# Nanobody replacements against a DUF4258 domain protein

The starting design is a nanobody (VHH) modelled against a DUF4258 domain-containing protein from Chromatiales. All structures here are computed, and every outcome is a predicted shift in binding that has not been measured. Numbering runs sequentially along each chain and follows no antibody scheme.

Target: MSNKNKIAQLQLSDKRAREIIREAVLDTSRIQWSKHARKRMRERRITTRQVLDVLSKGKIIEGPVRGTTGDWECTLERFVAGDNVVVVVAIETDSAGQPVIIVTTYHHR

Starting nanobody: EVQLVESGGGLVQPGGSLRLSCVGSGRLSDDVAFGWYRQAPGQEPEFLARIFWNDRTYYADSVKGRFTISRDLAKSTVYLQMDYLKPEDTAVYYCNARDYKYGPDAWGQGTQVTVSS

Predicted starting complex, target first:
């Protein structure tokens, strides 16, 4: 049954999470853009460049914590183009290449 | 809730091929990544492959070049084509769905693959 439970017992450090996210920004083939996130980007006028800036230069303000998908979820924030932009990501640490999924994004007042 | 059912396992000789299927049912969004894992007796679970909604794929080094993940959206089915099978590929194979909109993830009950002369 759940192979997931054994993997779920490992903790992902803030430092390691930042390393994985930074590596994904440098090799964007590791970034998966959810359709939900793309919809939010259009609705909220947040560009791909702004999201990548948040990933590379932003601060983790929440997580890493186990998400409902079983991956590690992080929330990052950065002041970009007159607004604080928030990006929620999931990190798949058990998949090869450790892809970073853009789950959603929004402005934070 | 999501249900996943694997099939296509069995006994095969070394060097042979098998195609595993994973049929999904229930509520899945369009932000789902599917994956294959395996577990041999007395060993830790091992990631094999994942496919995302844009058909981008990721493979463990141990199976790269021999295994191919694919999907057929019309049939709600994910496949694992396994070629050049070796005795060390003997395991129970599980499919997994990670839905980034609805979560939580779902797992199948597994299908046995045995590679033996």
């Amino acid at each position: 049954m759940s192979n997931k439970n054994k993997i779920a017992q490992l903790q992902l450090s803030d430092k390691r999470a930042r390393e994985i996210i930074r590596e994904a920004v440098l090799d964007t083939s590791r970034i998966q853009w959810s359709k939900h996130a793309r919809k939010r980007m259009r609705e909220r006028r947040i560009t791909t460049r702004q999201v990548l800036d948040v990933l590379s230069k932003g601060k983790i303000i929440e997580g890493p914590v186990r998400g409902t998908t079983g991956d590690w979820e992080c929330t990052l924030e950065r002041f970009v183009a007159g607004d604080n932009v928030v990006v929620v990501v999931a990190i798949e640490t058990d998949s090869a290449g450790q892809p970073v999924i853009i789950v959603t994004t929004y402005h934070h007042r | 809730e999501v249900q996943l059912v694997e099939s296509g396992g069995g006994l095969v000789q070394p060097g042979g091929s098998l195609r595993l299927s994973c049929v999904g049912s229930g509520r899945l969004s369009d932000d789902v990544a599917f994956g294959w894992y395996r577990q041999a007796p007395g060993q830790e679970p091992e990631f094999l492959a994942r496919i995302f909604w844009n058909d981008r794929t990721y493979y463990a080094d141990s199976v790269k070049g021999r295994f191919t993940i694919s999907r057929d959206l019309a049939k709600s089915t994910v496949y694992l084509q396994m070629d050049y099978l070796k005795p060390e590929d003997t395991a129970v194979y599980y499919c997994n769905a990670r839905d980034y909109k609805y979560g939580p993830d779902a797992w199948g009950q597994g299908t046995q693959v045995t590679v033996s002369s």

The binder's CDR1 sits at the start of a target helix, where its D31 hydrogen-bonds to the backbone of target K35 and H36. CDR2 covers the strand carrying target Q32 and W33, using binder F52, W53, N54, R56 and Y58. From CDR3, binder R98 forms salt bridges with the target's acidic D71, E92 and D94, while binder Y100 lies against target T69, D71, A90 and I101. The framework also takes part, with binder Y37 and F47 meeting target D94.

## Trial 1: F52A and R98K

With F52A in CDR2 and R98K in CDR3, computed binding goes down sharply from the starting design. Binder F52 packs against target Q32, P99 and I101, and alanine has no ring to fill that space. Lysine keeps the charge of binder R98 but lacks the broad guanidinium group that can engage several acids at once. The variant has no reliable pose, and either replacement could be responsible.

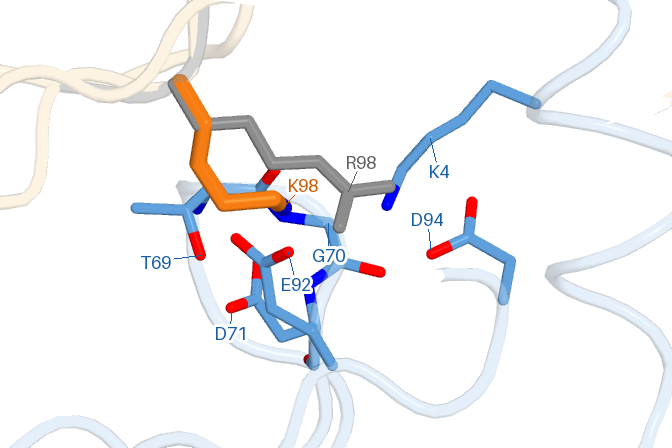
R98K laid onto the earlier pose near target D71, E92 and D94, with the old side chain gray, the new one orange and target residues blue. Here and below, any dashes link polar atoms that lie close in one sampled model; the text goes by what most predictions agree on, which may be fewer bonds.

## Trial 2: Y100W and P104H

The CDR3 pair Y100W and P104H scores below the starting design. Tryptophan keeps the hydrogen bond that binder Y100 makes to target D71, adds one to T69 and packs against I102 and T104 in place of I101. Histidine at binder position 104 only grazes the target, as proline does. These contacts do not explain the decline.

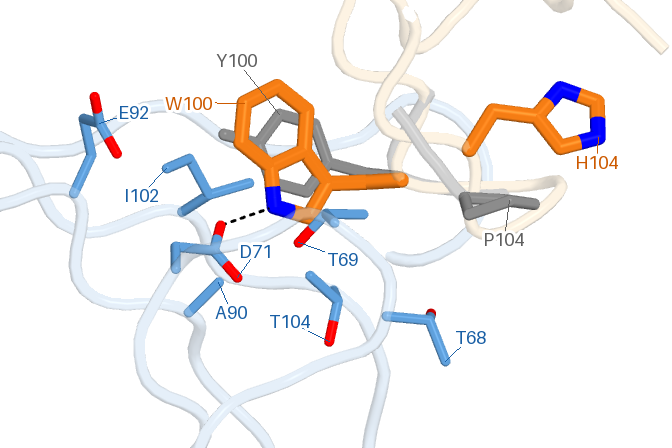
Y100W and P104H with target T68, T69, D71, A90, I102 and T104.

## Trial 3: W53S and Y58L

When CDR2 takes W53S and Y58L, the modelled interface deteriorates severely, and no dependable placement emerges. In the starting design, binder W53 packs on target W33, S34 and I101 and bonds to the W33 backbone, while binder Y58 bonds to target Q32 and the S29 backbone. Serine gives up most of the packing surface, and leucine has no side-chain group for hydrogen bonding.

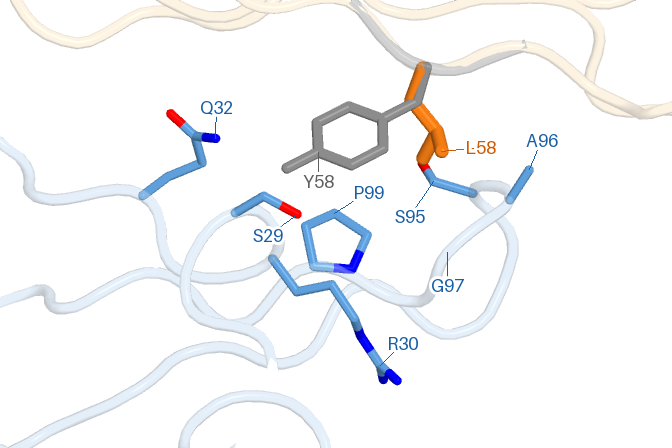
Y58L laid onto the earlier pose near target S29, Q32 and P99.

## Trial 4: F52H and D105E

Combining F52H with D105E in CDR3 greatly decreases predicted affinity. Histidine puts a smaller, polar ring where binder F52 meets a largely nonpolar patch. Binder D105 touches target T69 and bonds backbone to backbone with T68, which glutamate could in principle also do. That makes histidine the likelier cause, though the pose is too uncertain to check.

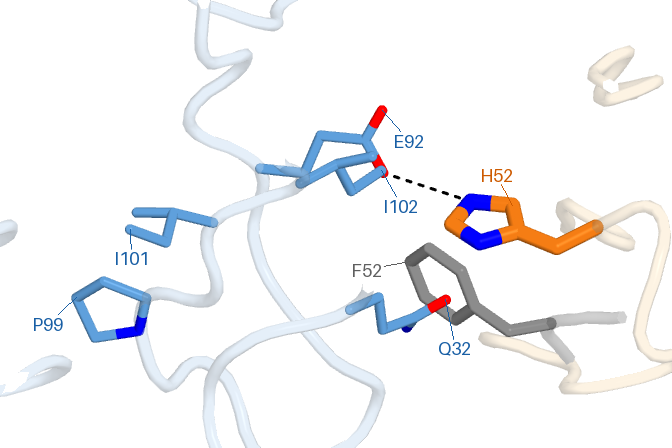
F52H with target Q32, E92, P99, I101 and I102.

## Trial 5: Y59F and G103K

A variant with Y59F in CDR2 and G103K in CDR3 underperforms the starting design in silico by a wide margin. Binder Y59 only brushes target A96, and phenylalanine makes no lasting contact. Binder G103 skims target T68, and lysine extends that light touch to T69 and E73. Such marginal contacts leave the drop unexplained, although losing glycine may restrict the loop's shape.

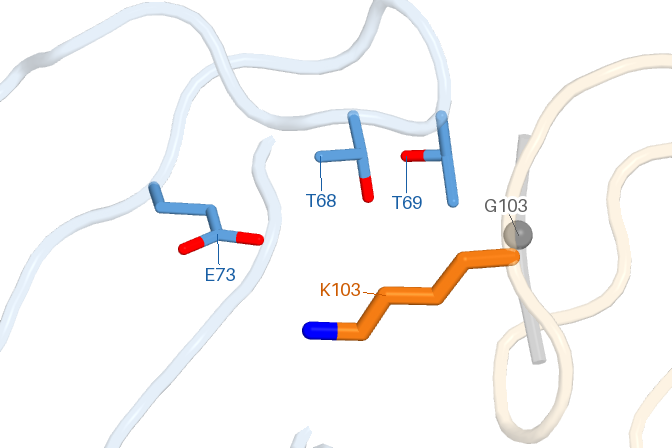
G103K with target T68, T69 and E73.

## Trial 6: F52Y and N54G

Computed binding goes far down with the CDR2 replacements F52Y and N54G. Tyrosine adds a hydroxyl to the ring packed against target Q32, P99 and I101. Glycine removes the amide through which binder N54 bonds to target Q32, and it may loosen the turn. The complex cannot be modelled with confidence, so the two effects remain entangled.

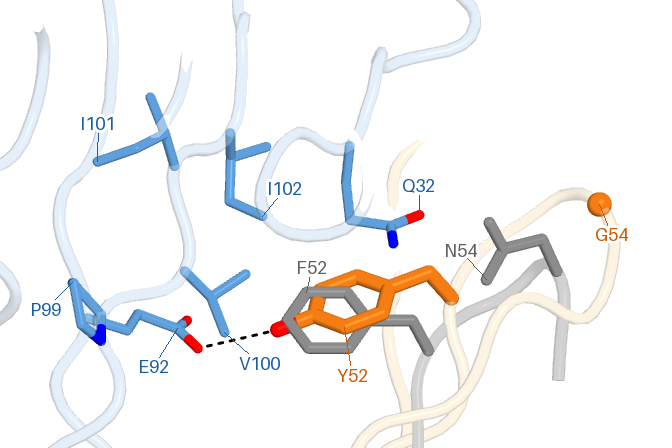
F52Y and N54G with target Q32, E92, P99 and I101.

## Trial 7: W53N and R56L

W53N with R56L, both in CDR2, scores far below the starting design. Asparagine can donate a hydrogen bond but cannot cover target W33, S34 and I101 as tryptophan does. Leucine lacks the polar end of binder R56, a residue that bonds to the target's S29 backbone and rests on S29 and Q32. No settled pose appears, plausibly because the hold on this strand weakens.

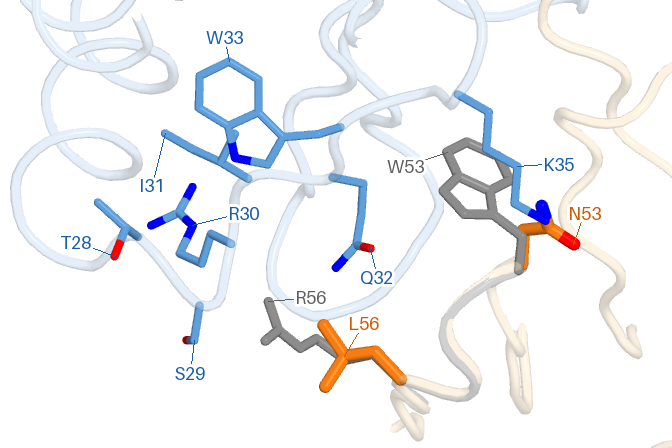
W53N and R56L laid onto the earlier pose near target S29, Q32, W33 and K35.

## Trial 8: R56K and D105R

Predicted affinity decreases steeply under R56K and D105R. Lysine at binder position 56 still touches target Q32 but loses the bond to the S29 backbone. Arginine at binder position 105 trades the backbone bond with target T68 for one to T69 and forms salt bridges with D71 and D94. In the starting design those acids already pair with binder R98, so a further positive charge may compete for them.

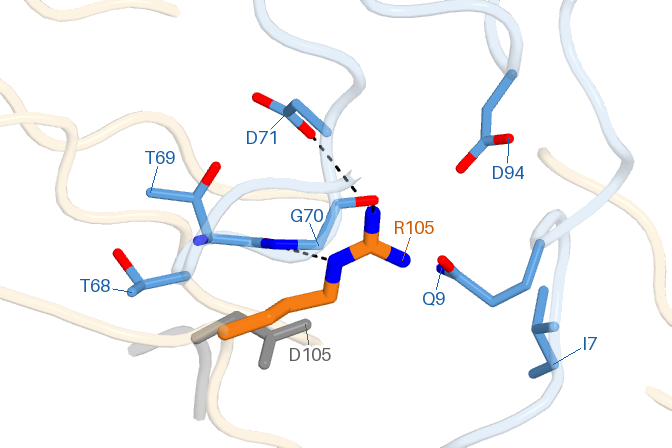
D105R with target T68, T69, D71 and D94.

## Trial 9: R56L and R98L

Replacing both arginines through R56L and R98L makes the modelled interface deteriorate badly. Leucine cannot form the salt bridges that binder R98 makes with target D71, E92 and D94, nor offer a side-chain donor to the target's S29 backbone. The variant finds no convincing position, which fits a poor match between nonpolar side chains and these polar sites.

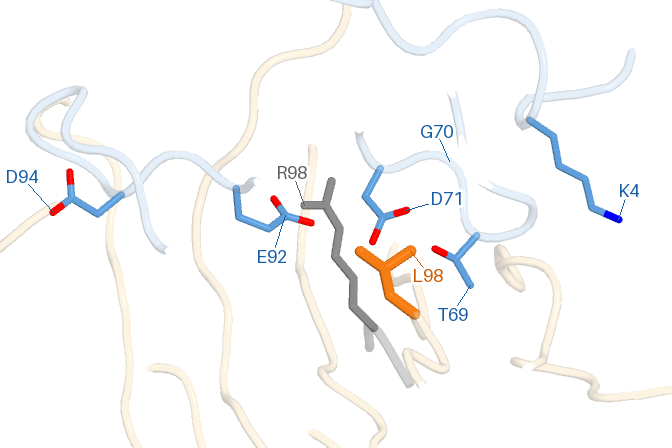
R98L with target D71, E92 and D94.

## Trial 10: R56H and R98Y

The pair R56H and R98Y heavily underperforms the starting design in silico. Both new side chains can hydrogen-bond, but histidine has less reach toward target S29, and tyrosine brings no charge to target D71, E92 and D94. With the pose unresolved, it is only an inference that polarity alone cannot stand in for binder R98.

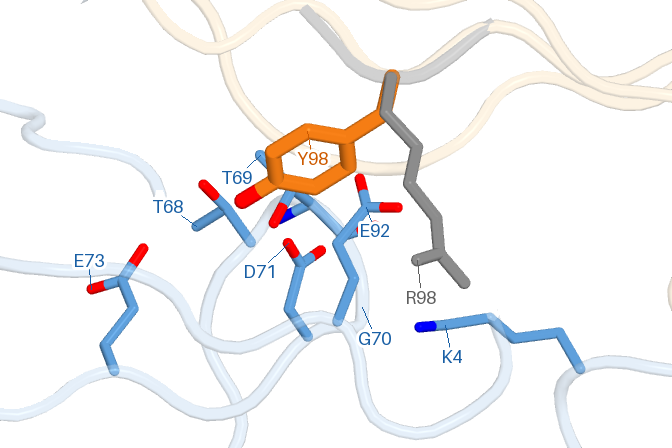
R98Y laid onto the earlier pose near target D71, E73 and E92.

## Trial 11: F52L and Y59W

With F52L and Y59W, computed binding goes down a long way, and the placement is again unreliable. Leucine stays hydrophobic but lacks the flat face that binder F52 presents to target Q32, P99 and I101. Tryptophan adds bulk at binder position 59, where tyrosine hardly reaches target A96. Ring shape may matter at position 52, but the added bulk could also disturb CDR2.

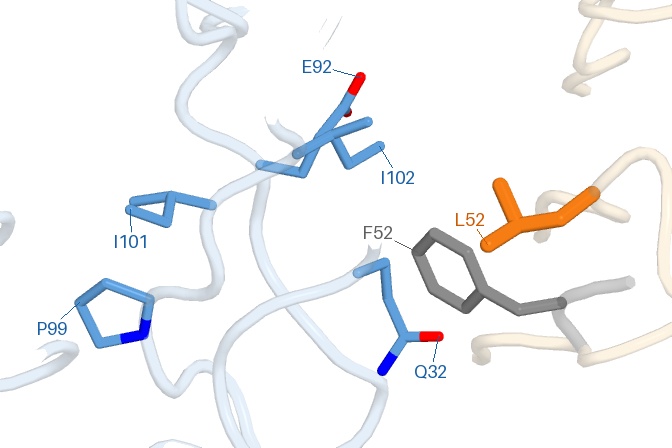
F52L with target Q32, P99, I101 and I102.

## Trial 12: F52Y and Y58R

F52Y paired with Y58R scores below the starting design. Binder Y52 packs on target Q32 and I102 and bonds to E92. Binder R58 gives up tyrosine's bonds to target S29 and Q32, bonding instead to S95 and the Q98 backbone. Meanwhile binder R98 and Y100 stop packing on target D71, so the new bonds seem not to repay what is lost.

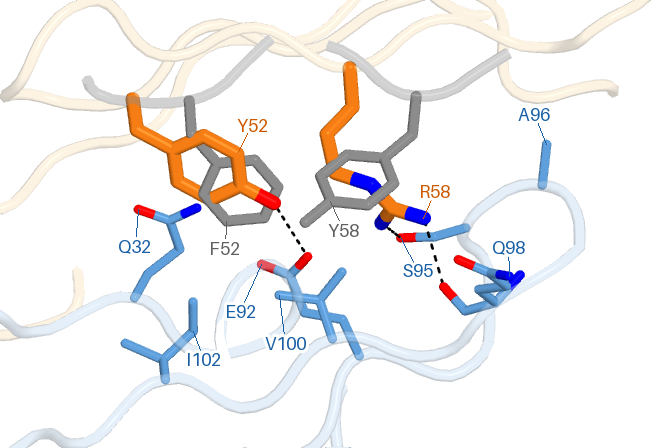
Y58R and F52Y with target Q32, E92, S95, Q98 and I102.

## Trial 13: R56Q and P104S

R56Q with P104S outperforms the starting design in silico and becomes the best design so far. Glutamine keeps the bond to the target's S29 backbone and turns arginine's packing on target Q32 into a hydrogen bond, suggesting that this site needs well-placed polar groups more than charge. Serine at binder position 104 stays peripheral, though it may relax CDR3, so neither replacement can take sole credit.

Elsewhere, binder D31 gains a bond to target H36. Binder F52 moves from target P99 and I101 to V100 and I102, but this also happens in trial 2 and cannot by itself account for the gain.

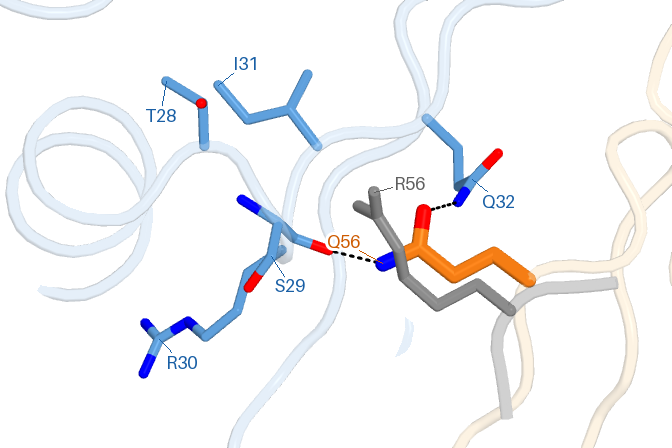
R56Q with target S29, R30 and Q32.

## Trial 14: F52H and Q56H

Adding F52H and Q56H to the trial 13 design sends predicted affinity sharply down. Binder H52 bonds to target Q32 and E92 and still touches I102, but leaves V100. Binder H56 keeps the bond to target Q32 while losing the S29 backbone. The nanobody also shifts, breaking the side-chain bond of binder D31 with target H36 and the bond of binder Y37 with target D94. The new polar contacts apparently do not compensate.

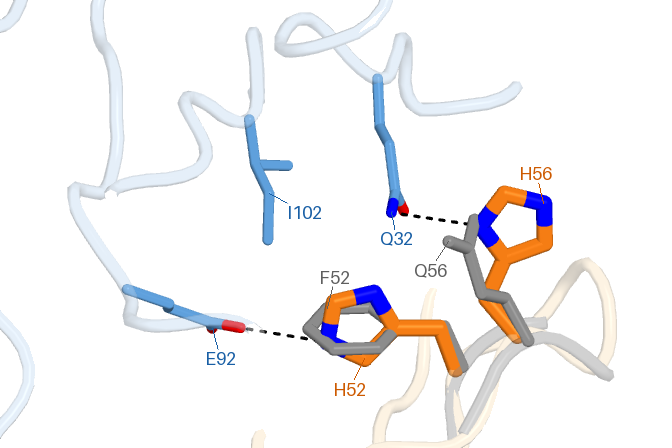
F52H and Q56H with target Q32, E92 and I102, the old binder laid onto the new pose.

## Trial 15: Y58L and R98Y

Y58L together with R98Y scores far below the best design so far. In that design, binder Y58 bonds to target S29 and Q32 and packs on V100, while binder R98 holds the acidic cluster and the T69 backbone. The variant removes the hydroxyl from one and the charge from the other. As in the earlier trials with either replacement, no trustworthy pose results.

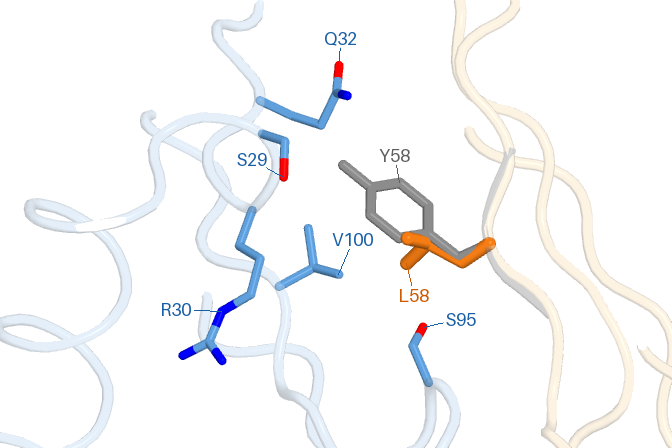
Y58L laid onto the earlier pose near target S29, Q32 and V100.

## Trial 16: K101Y and D105E

With K101Y and D105E in CDR3, the modelled interface improves over the trial 13 design, making this the best design so far. Binder K101 touches only target H36. Tyrosine keeps that contact, packs on target Y106 and H107, and bonds to H107, including backbone to backbone. Its neighbours join in, with binder Y102 packing on target H107 and binder Y100 bonding through backbone to target T104.

Binder E105 rests on target T69 just as aspartate does. The contacts therefore point to the tyrosine, whose ring suits this aromatic patch, but it is not tested alone.

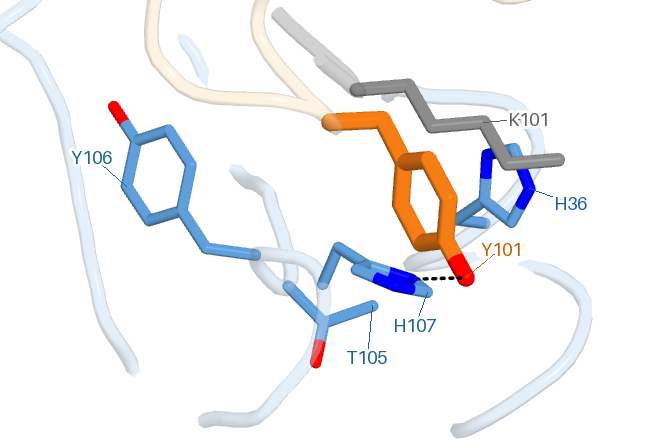
K101Y with target H36, Y106 and H107.

## Trial 17: F52R and G103R

Computed binding goes down when F52R and G103R are added to the trial 16 design. Binder R52 gains a salt bridge with target E92 but abandons V100 and I102. Binder R103 keeps glycine's backbone bond to target T68 and adds a salt bridge with E73. Binder D31 and Y58 also lose bonds to target H36 and S29, respectively. The added charge pairs seem worth less than the packing and bonds they displace.

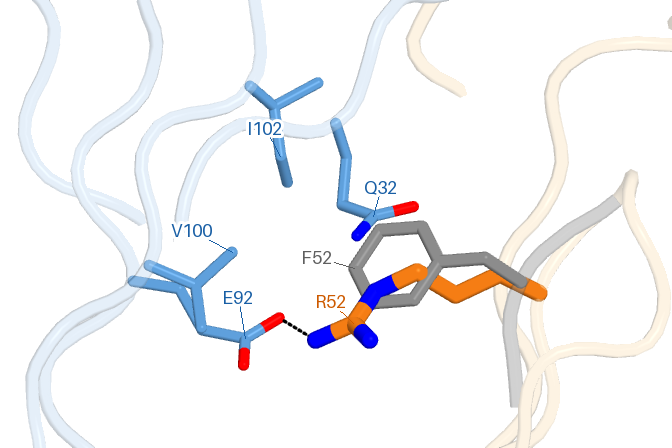
F52R with target Q32, E92, V100 and I102.

## The resulting design

The overall best is the trial 16 design, carrying R56Q, K101Y, P104S and D105E. Its predicted binding is far above the starting design's, and its interface is modelled with confidence.

Final nanobody: EVQLVESGGGLVQPGGSLRLSCVGSGRLSDDVAFGWYRQAPGQEPEFLARIFWNDQTYYADSVKGRFTISRDLAKSTVYLQMDYLKPEDTAVYYCNARDYYYGSEAWGQGTQVTVSS

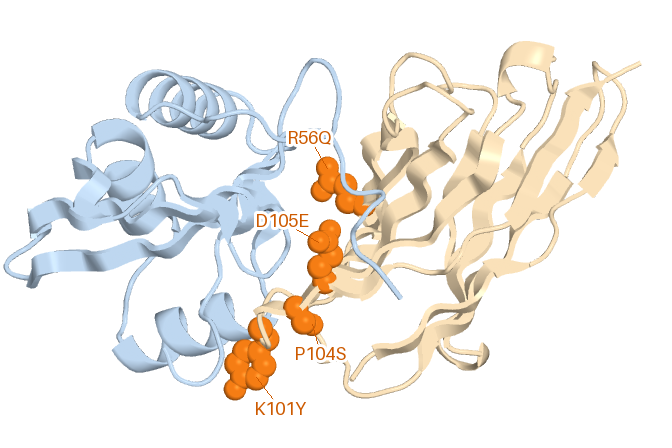
The final complex, with the target pale blue, the binder pale orange and side chains that differ from the start as orange spheres.

## What this target wants from a binder

The predictions favor an aromatic CDR2 over the target's Q32 strand: binder F52 on target V100 and I102, binder W53 along target W33 to K35, and binder Y58 bonding to target S29 and Q32. Neutral amides suit binder positions 54 and 56. On the flanks, binder D31 caps the target helix, and binder Y37 and F47 meet target D94.

In CDR3, the predictions favor arginine at position 98 facing the target's acids, which binder R50 also engages. They favor tyrosines at binder positions 100 and 101, the first against target D71 and I102 and the second against target H36, Y106 and H107. Serine at binder position 104 and glutamate at 105 are compatible with this arrangement.

They disfavor replacing binder F52, W53, Y58 or R98, putting a long basic side chain at binder position 103, and trading ring packing or backbone bonds for extra salt bridges. Because every trial changes two residues, these preferences are inferred from pairs, and they are best supported at binder positions 52 and 98, where varied replacements all accompany lower predicted binding.